# Designing a nanobody against an ABM domain-containing protein

The target is an ABM domain-containing protein from Bacillales.

Target sequence: MIIIHAYLVVDPKHREEFLTLSKSIVEGSQAEEGNITYRLFEESDQPNSFVIVERWKDQAAVDFHNQTAHFLNFVGQVPALVLEPVNAEVYEVVDN

Starting nanobody, numbered sequentially along the chain: EVQLVESGGGLVQAGGSLRLSCVASGIDIEDDYMAWYRQPPGNERDWVATIKGSSTKDADSVKGRFTVSRDNAKNTLYLQMNSLEPEDTATYYCWDSANWIWGQGTLVTVSS

Computed backbone of the complex, before any changes:
């Protein structure tokens, strides 16, 4: 199982645009056969600080996700919406 | 320090060719998902091409005119651009999926 945390600090002026864009990648990613979960969270005391928490079956699932139109579009549009570079953390986890 | 640095941009006549380079430091790009994007003046960053291992995929807009490749010994990603058109004028960025990192970009201007 692969876990990904993608941290985003969104410019408040672009909050609604970001939420609209995120709906597309969340829905598209959840429809992928290899996706276990794909969820967007906002930090309760830090408005516009978000994390996408992703769980994928294996590396092949992540490789497929990286080639999807919803992923490639999100990657291209997000730089204009954030105050700092996206911080992505990737973990390989053994199922118990 | 993890960095991607693009180079090879410039002014070229329509129908011409350029090769862009993206040199990685602080990370090993072997087997990473990497991509080229381009940002035309006043527009969003559009996906151009992706490489994973030896497998590549191109956007329809470049119609097989562009070829992405990687030299693992030089830790460098390339974009060979042929049959350039004025519509290819943009800042070109390389991107690494594993580290979610962009280069600073290199400007390509295609004159008619």
């Amino acid at each position: 199982m692969i876990i990904i945390h993608a941290y985003l600090v969104v410019d408040p002026k672009h909050r609604e645009e970001f939420l609209t864009l995120s709906k597309s990648i969340v829905e598209g990613s959840q429809a992928e056969e290899g996706n276990i979960t794909y969820r967007l969270f906002e930090e309760s005391d830090q408005p516009n600080s978000f994390v996408i928490v992703e769980r994928w079956k294996d590396q092949a699932a992540v490789d497929f996700h990286n080639q999807t139109a919803h992923f490639l579009n999100f990657v291209g549009q997000v730089p204009a919406l954030v105050l700092e570079p996206v911080n992505a953390e990737v973990y390989e986890v053994v199922d118990n | 320090e993890v960095q991607l640095v693009e180079s090879g941009g410039g002014l070229v006549q329509a129908g011409g060719s350029l090769r862009l380079s993206c040199v990685a430091s602080g990370i090993d790009i072997e087997d990473d998902y990497m991509a080229w994007y381009r940002q035309p003046p006043g527009n969003e960053r559009d996906w151009v091409a992706t490489i994973k291992g030896s497998s590549t995929k191109d956007a329809d807009s470049v119609k097989g005119r562009f070829t992405v490749s990687r030299d693992n010994a030089k830790n460098t990603l390339y974009l060979q651009m042929n049959s350039l058109e004025p519509e290819d004028t943009a800042t070109y960025y390389c991107w690494d999926s594993a580290n979610w990192i962009w280069g600073q970009g290199t400007l390509v201007t295609v004159s008619s």

All structures and outcomes here are computed from models of the binding interface, not measured.

## 1. K57A+N99E

How should the binder mutant K57A+N99E rank against the starting design?

Result: About level in predicted binding. In CDR2, K57 hydrogen-bonds to the backbone of target Q67. Alanine cannot, and instead meets target L72 in a different pose. Position 99, in CDR3, makes no lasting contact either way. The starting design remains the current lead.

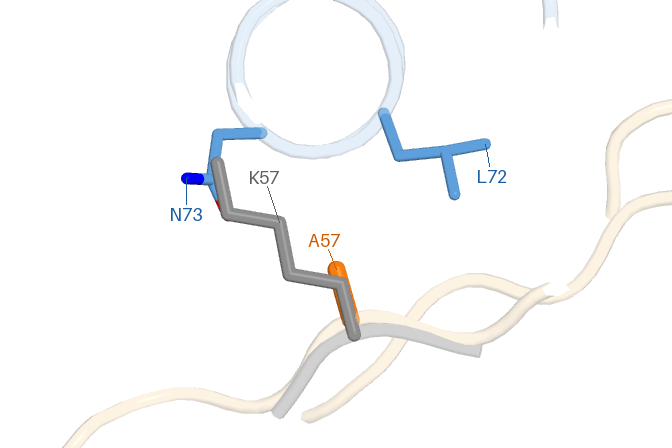
K57A near target L72 and N73, with the old binder overlaid on the new pose (old side chain gray, new orange, target blue). Each close-up shows one of several predicted models, with close polar atoms joined by dashes; the discussion ignores those that don't recur across predictions.

## 2. K52Y+W95Y

What verdict would you give K52Y+W95Y?

Result: Strongly unfavourable; predicted binding drops and no reliable pose emerges. K52 in CDR2 only grazes target D63, while W95 in CDR3 rests against target F71 and V75. A smaller, more polar ring may cover that hydrophobic pair poorly, but either substitution could be responsible.

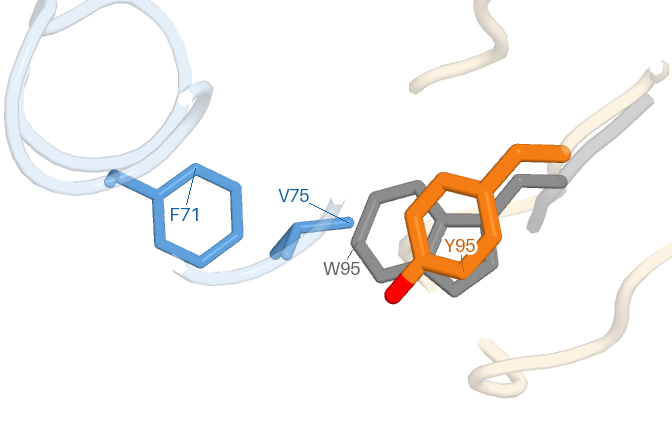
W95Y beside target F71 and V75.

## 3. Y33F+W100E

Does Y33F+W100E affect binding?

Result: It seems to: modelled binding weakens greatly, and the pose is uncertain. Y33 in CDR1 lies against target N66 and Q67, and W100 in CDR3 covers target F71, F74, V75 and V86. Glutamate on so nonpolar a patch is plausibly costly, though the loss of Y33's hydroxyl may also matter.

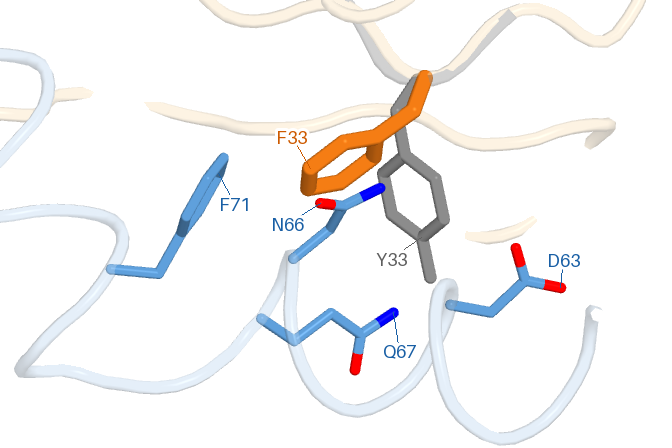
Y33F overlaid on the earlier pose, near target D63, N66, Q67 and F71.

## 4. K52Y+W100Y

Is K52Y+W100Y better than the current lead, worse or the same?

Result: Predicted to be far worse, with no dependable placement. The binder gives up both the lysine near target D63 and the tryptophan on the hydrophobic patch. This pair cannot separate their effects.

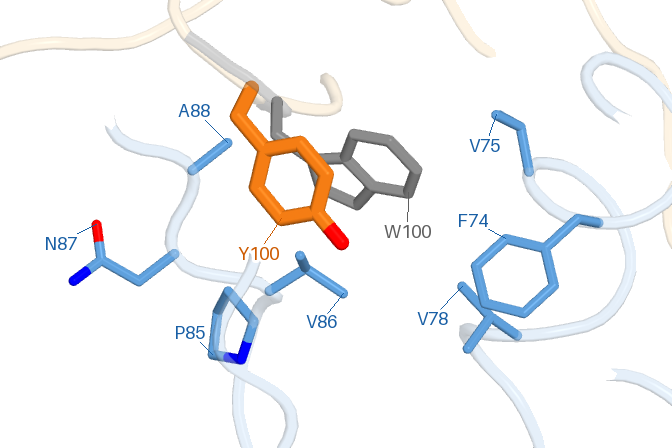
W100Y overlaid on the earlier pose, near target F74, V75, V86 and A88.

## 5. S54D

Could S54D boost binding?

Result: No, predicted binding stays about level. Neither serine nor aspartate at this CDR2 position keeps in contact with the target, so the added charge probably has little to act on. The current lead stands.

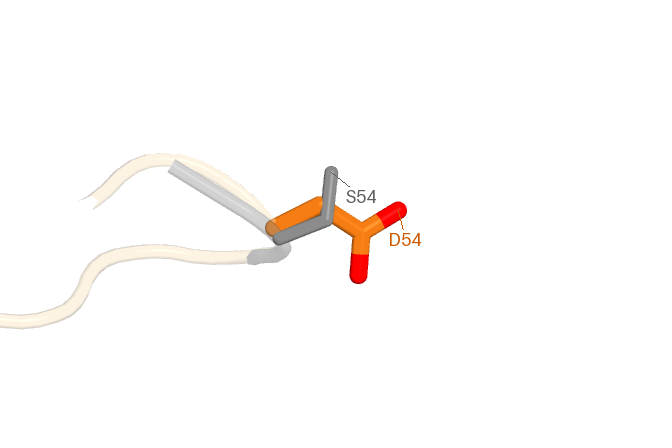
S54D, with no target residue close enough to draw.

## 6. W100Y

Does binding rise after W100Y alone?

Result: No, computed binding falls steeply, and the mutant has no trustworthy pose. This substitution is therefore enough to cause a loss without K52Y. Tryptophan's broad double ring probably spans target F71, F74, V75 and V86 in a way that tyrosine cannot.

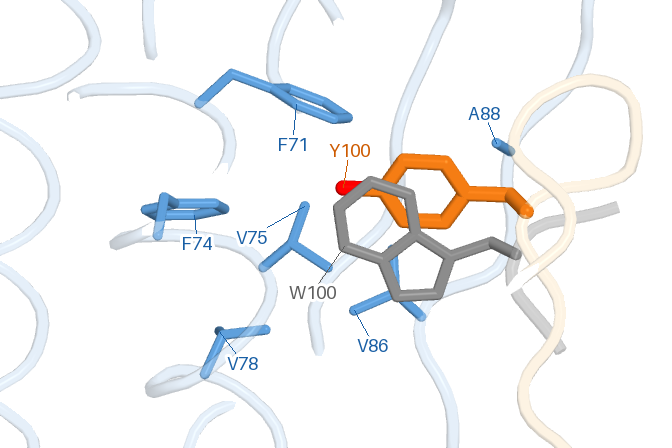
W100Y among target F71, F74, V75, V78, V86 and A88.

## 7. D28T+K57A

How should D28T+K57A rank against the current lead?

Result: Far below it in predicted binding, without a convincing pose. D28 in CDR1 has no regular target partner, and K57A removes the hydrogen bond to target Q67. Since K57A is tolerated alongside N99E, the contacts do not explain this loss.

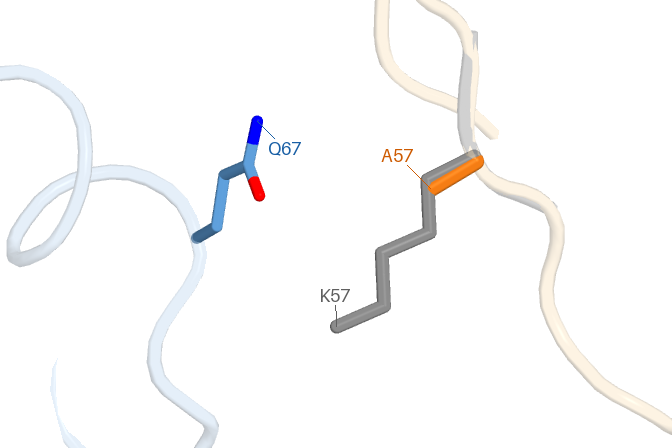
K57A overlaid on the earlier pose, beside target Q67.

## 8. W95R+S97N

What is your verdict on W95R+S97N?

Result: Very unfavourable; expected binding goes down and the pose is unresolved. Arginine brings charge to where W95 covers target F71 and V75, a likely mismatch. S97 in CDR3 only brushes target N66 and F71, and the share due to asparagine is unknown.

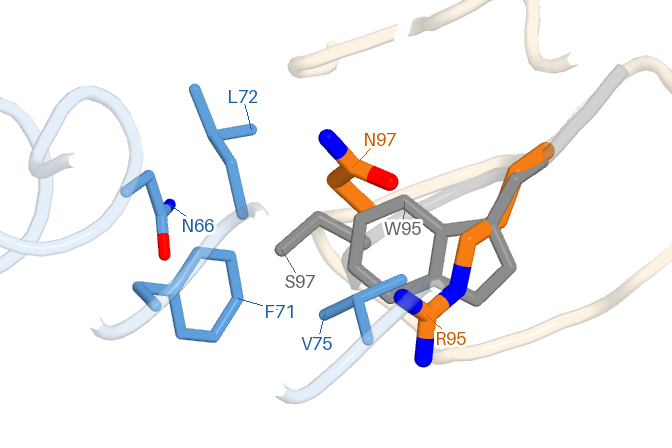
W95R+S97N overlaid on the earlier pose, near target N66, F71, L72 and V75.

## 9. S55R+S97F

Does S55R+S97F change how the nanobody binds?

Result: It appears to: predicted binding weakens sharply. Unlike the serine it replaces in CDR2, R55 reaches the target, touching Q59 and forming a salt bridge with D63. F97 settles against target I4, N66, A88 and V90.

The pose shifts, however. Binder Y33 gains a hydrogen bond to target N66 but leaves Q67. Framework Y37 moves its hydrogen bond from the backbone of target L72 to that of N66, and now leans on L72 instead of V75. The new contacts may come at the expense of a better overall fit.

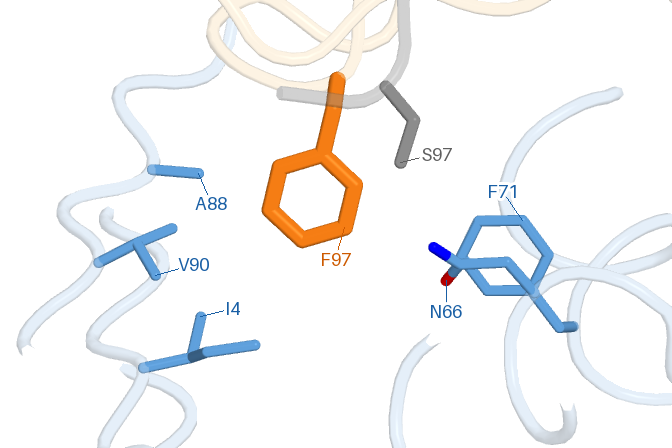
S97F among target I4, N66, F71, A88 and V90.

## 10. Y33A

Is Y33A better, worse or the same?

Result: Much worse in the prediction, which finds no secure pose. A methyl group probably cannot replace the ring lying against target N66 and Q67.

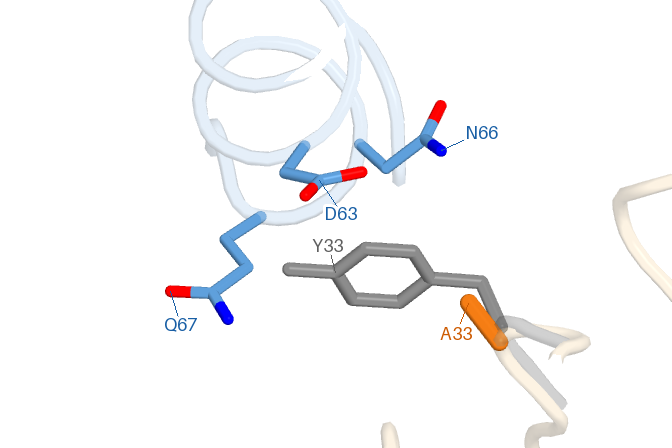
Y33A overlaid on the earlier pose, near target D63, N66 and Q67.

## 11. K57Y+N99E

Could K57Y+N99E strengthen binding?

Result: Yes, predicted binding improves. Y57 lays its ring against target Q67, replacing the lysine's hydrogen bond to that residue's backbone, while E99 has no lasting contact. The earlier K57A+N99E is only level, which suggests that the ring helps, though a contribution from E99 remains possible. Both substitutions carry forward in the current lead.

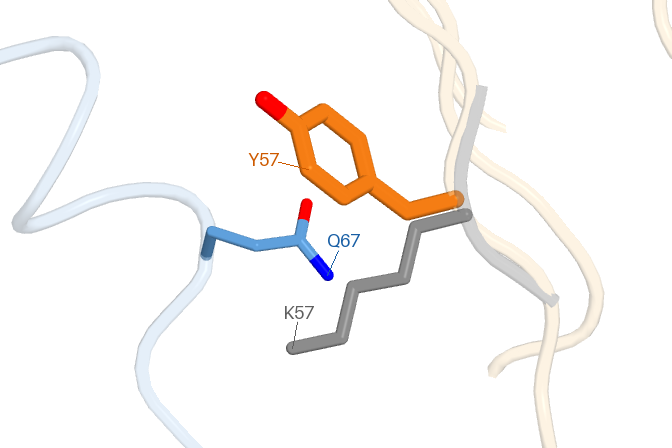
K57Y beside target Q67.

## 12. K52N+W95Y

Does binding rise after K52N+W95Y?

Result: No, modelled binding falls a long way. In the current lead, K52 rests against target D63. N52 hydrogen-bonds to it but lacks a complementary charge. Y95 keeps target V75 and loses F71. Either reduced hydrophobic cover or the missing charge could account for the drop.

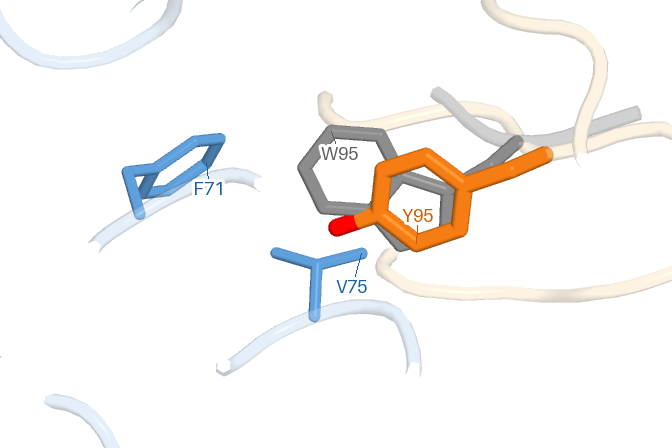
W95Y with target F71 and V75.

## 13. Y33G

Where should Y33G rank against the current lead?

Result: Far below it in predicted binding. Y33 now lies against target N66 and Q67, hydrogen-bonding to both backbones and to the Q67 side chain. Glycine keeps none of this, and the binder takes a different pose. As with alanine, the loss suggests that Y33 helps anchor the interface.

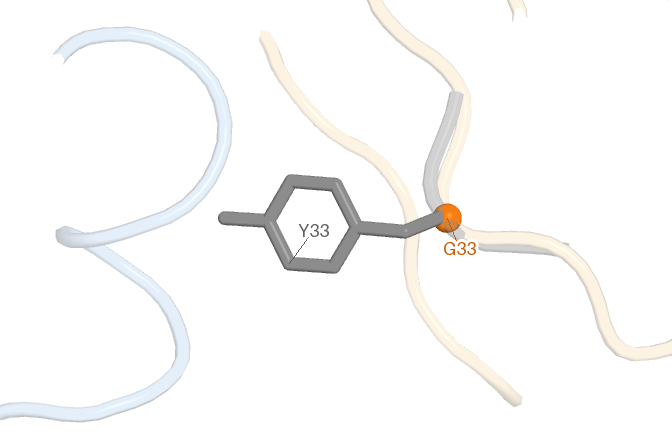
Y33G with the old binder overlaid on the new pose and no target residue close enough to draw.

## 14. A98E

What verdict would you give A98E?

Result: Neutral; computed binding is roughly flat. A98 in CDR3 only skims target A88 and V90, and glutamate makes no persistent contact, so there is apparently little to lose. The current lead is unchanged.

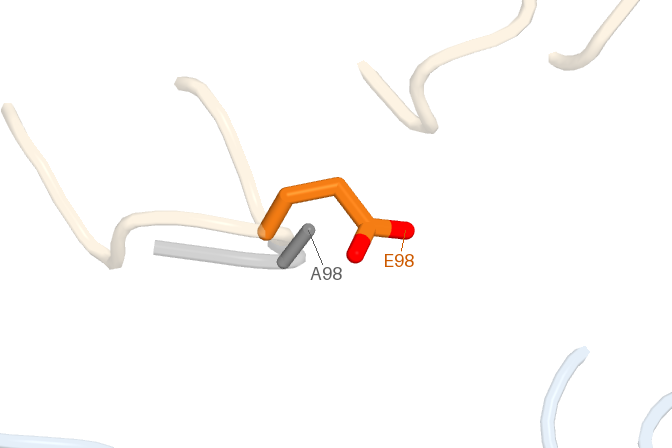
A98E, with no target residue near enough to show.

## 15. Y33F+W95N

Does Y33F+W95N affect binding?

Result: It seems to: predicted binding is much weaker, with no clear pose. Phenylalanine lacks the hydroxyl that Y33 can offer target N66 and Q67. Asparagine is small and polar where W95 covers target F71 and V75. Both are plausible causes, and neither is isolated.

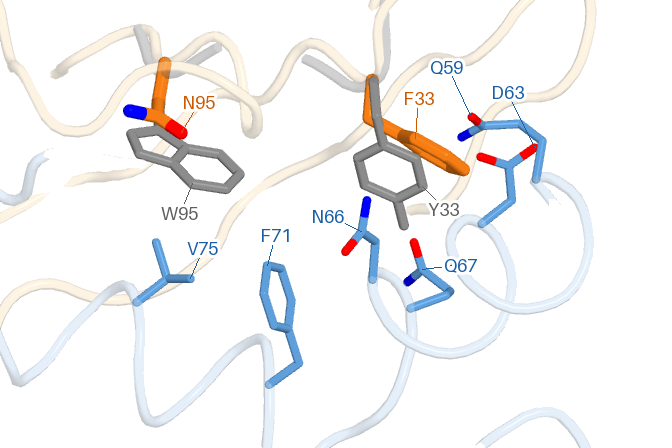
Y33F+W95N overlaid on the earlier pose, near target N66, Q67, F71 and V75.

## 16. S97Q

Is S97Q better than the current lead, worse or the same?

Result: Better in predicted binding. S97 makes only glancing contact with target N66, whereas Q97 hydrogen-bonds to it, and binder Y33 gains contact with target F71. Glutamine's longer reach probably lets its amide find this polar partner. The substitution is kept.

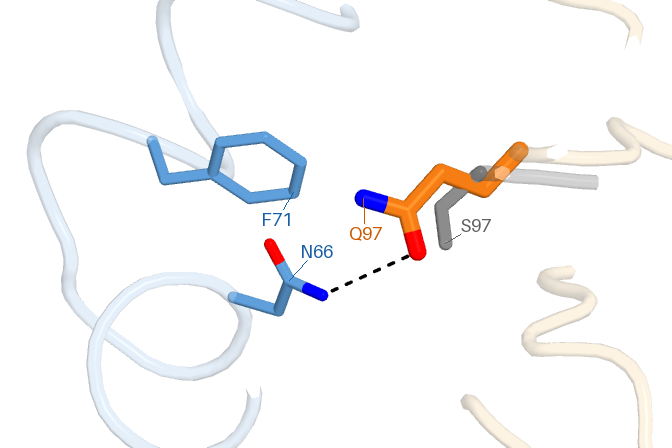
S97Q beside target N66 and F71.

## What this target wants from a binder

The best design combines K57Y, S97Q and N99E. It is predicted to bind far better than the starting design, with a confidently modelled interface.

Final sequence: EVQLVESGGGLVQAGGSLRLSCVASGIDIEDDYMAWYRQPPGNERDWVATIKGSSTYDADSVKGRFTVSRDNAKNTLYLQMNSLEPEDTATYYCWDQAEWIWGQGTLVTVSS

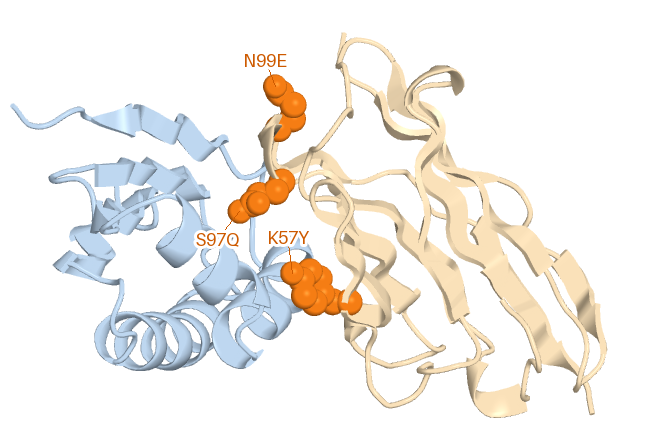
The final complex, with the target pale blue, the binder pale orange and the side chains that differ from the start as orange spheres.

The predictions favor large aromatic side chains over the target's hydrophobic patch. Binder W95 covers target F71 and V75, while W100 covers target F74, V75, V86 and A88. Even tyrosine is a poor substitute at 100. Every mutant at 95 also fares badly, though each carries a second substitution.

Along the target's polar stretch, the predictions favor tyrosine at binder position 33, hydrogen-bonding to target N66 and Q67, and glutamine at 97, also bonding to N66. Binder Y57 rests on target Q67, and K52 forms a salt bridge with target D63.

The binder's framework residues Y37, E44, R45, W47 and W102 complete the interface along target L72, V75, G76, Q77 and P79. None is varied here, including E44, which sits near the like charge of target E17. Binder positions 54 and 98 tolerate acidic side chains without predicted gain.

The models argue against shrinking Y33 or W100, placing charged or small polar groups on the hydrophobic patch, and adding bulky contacts that displace the pose.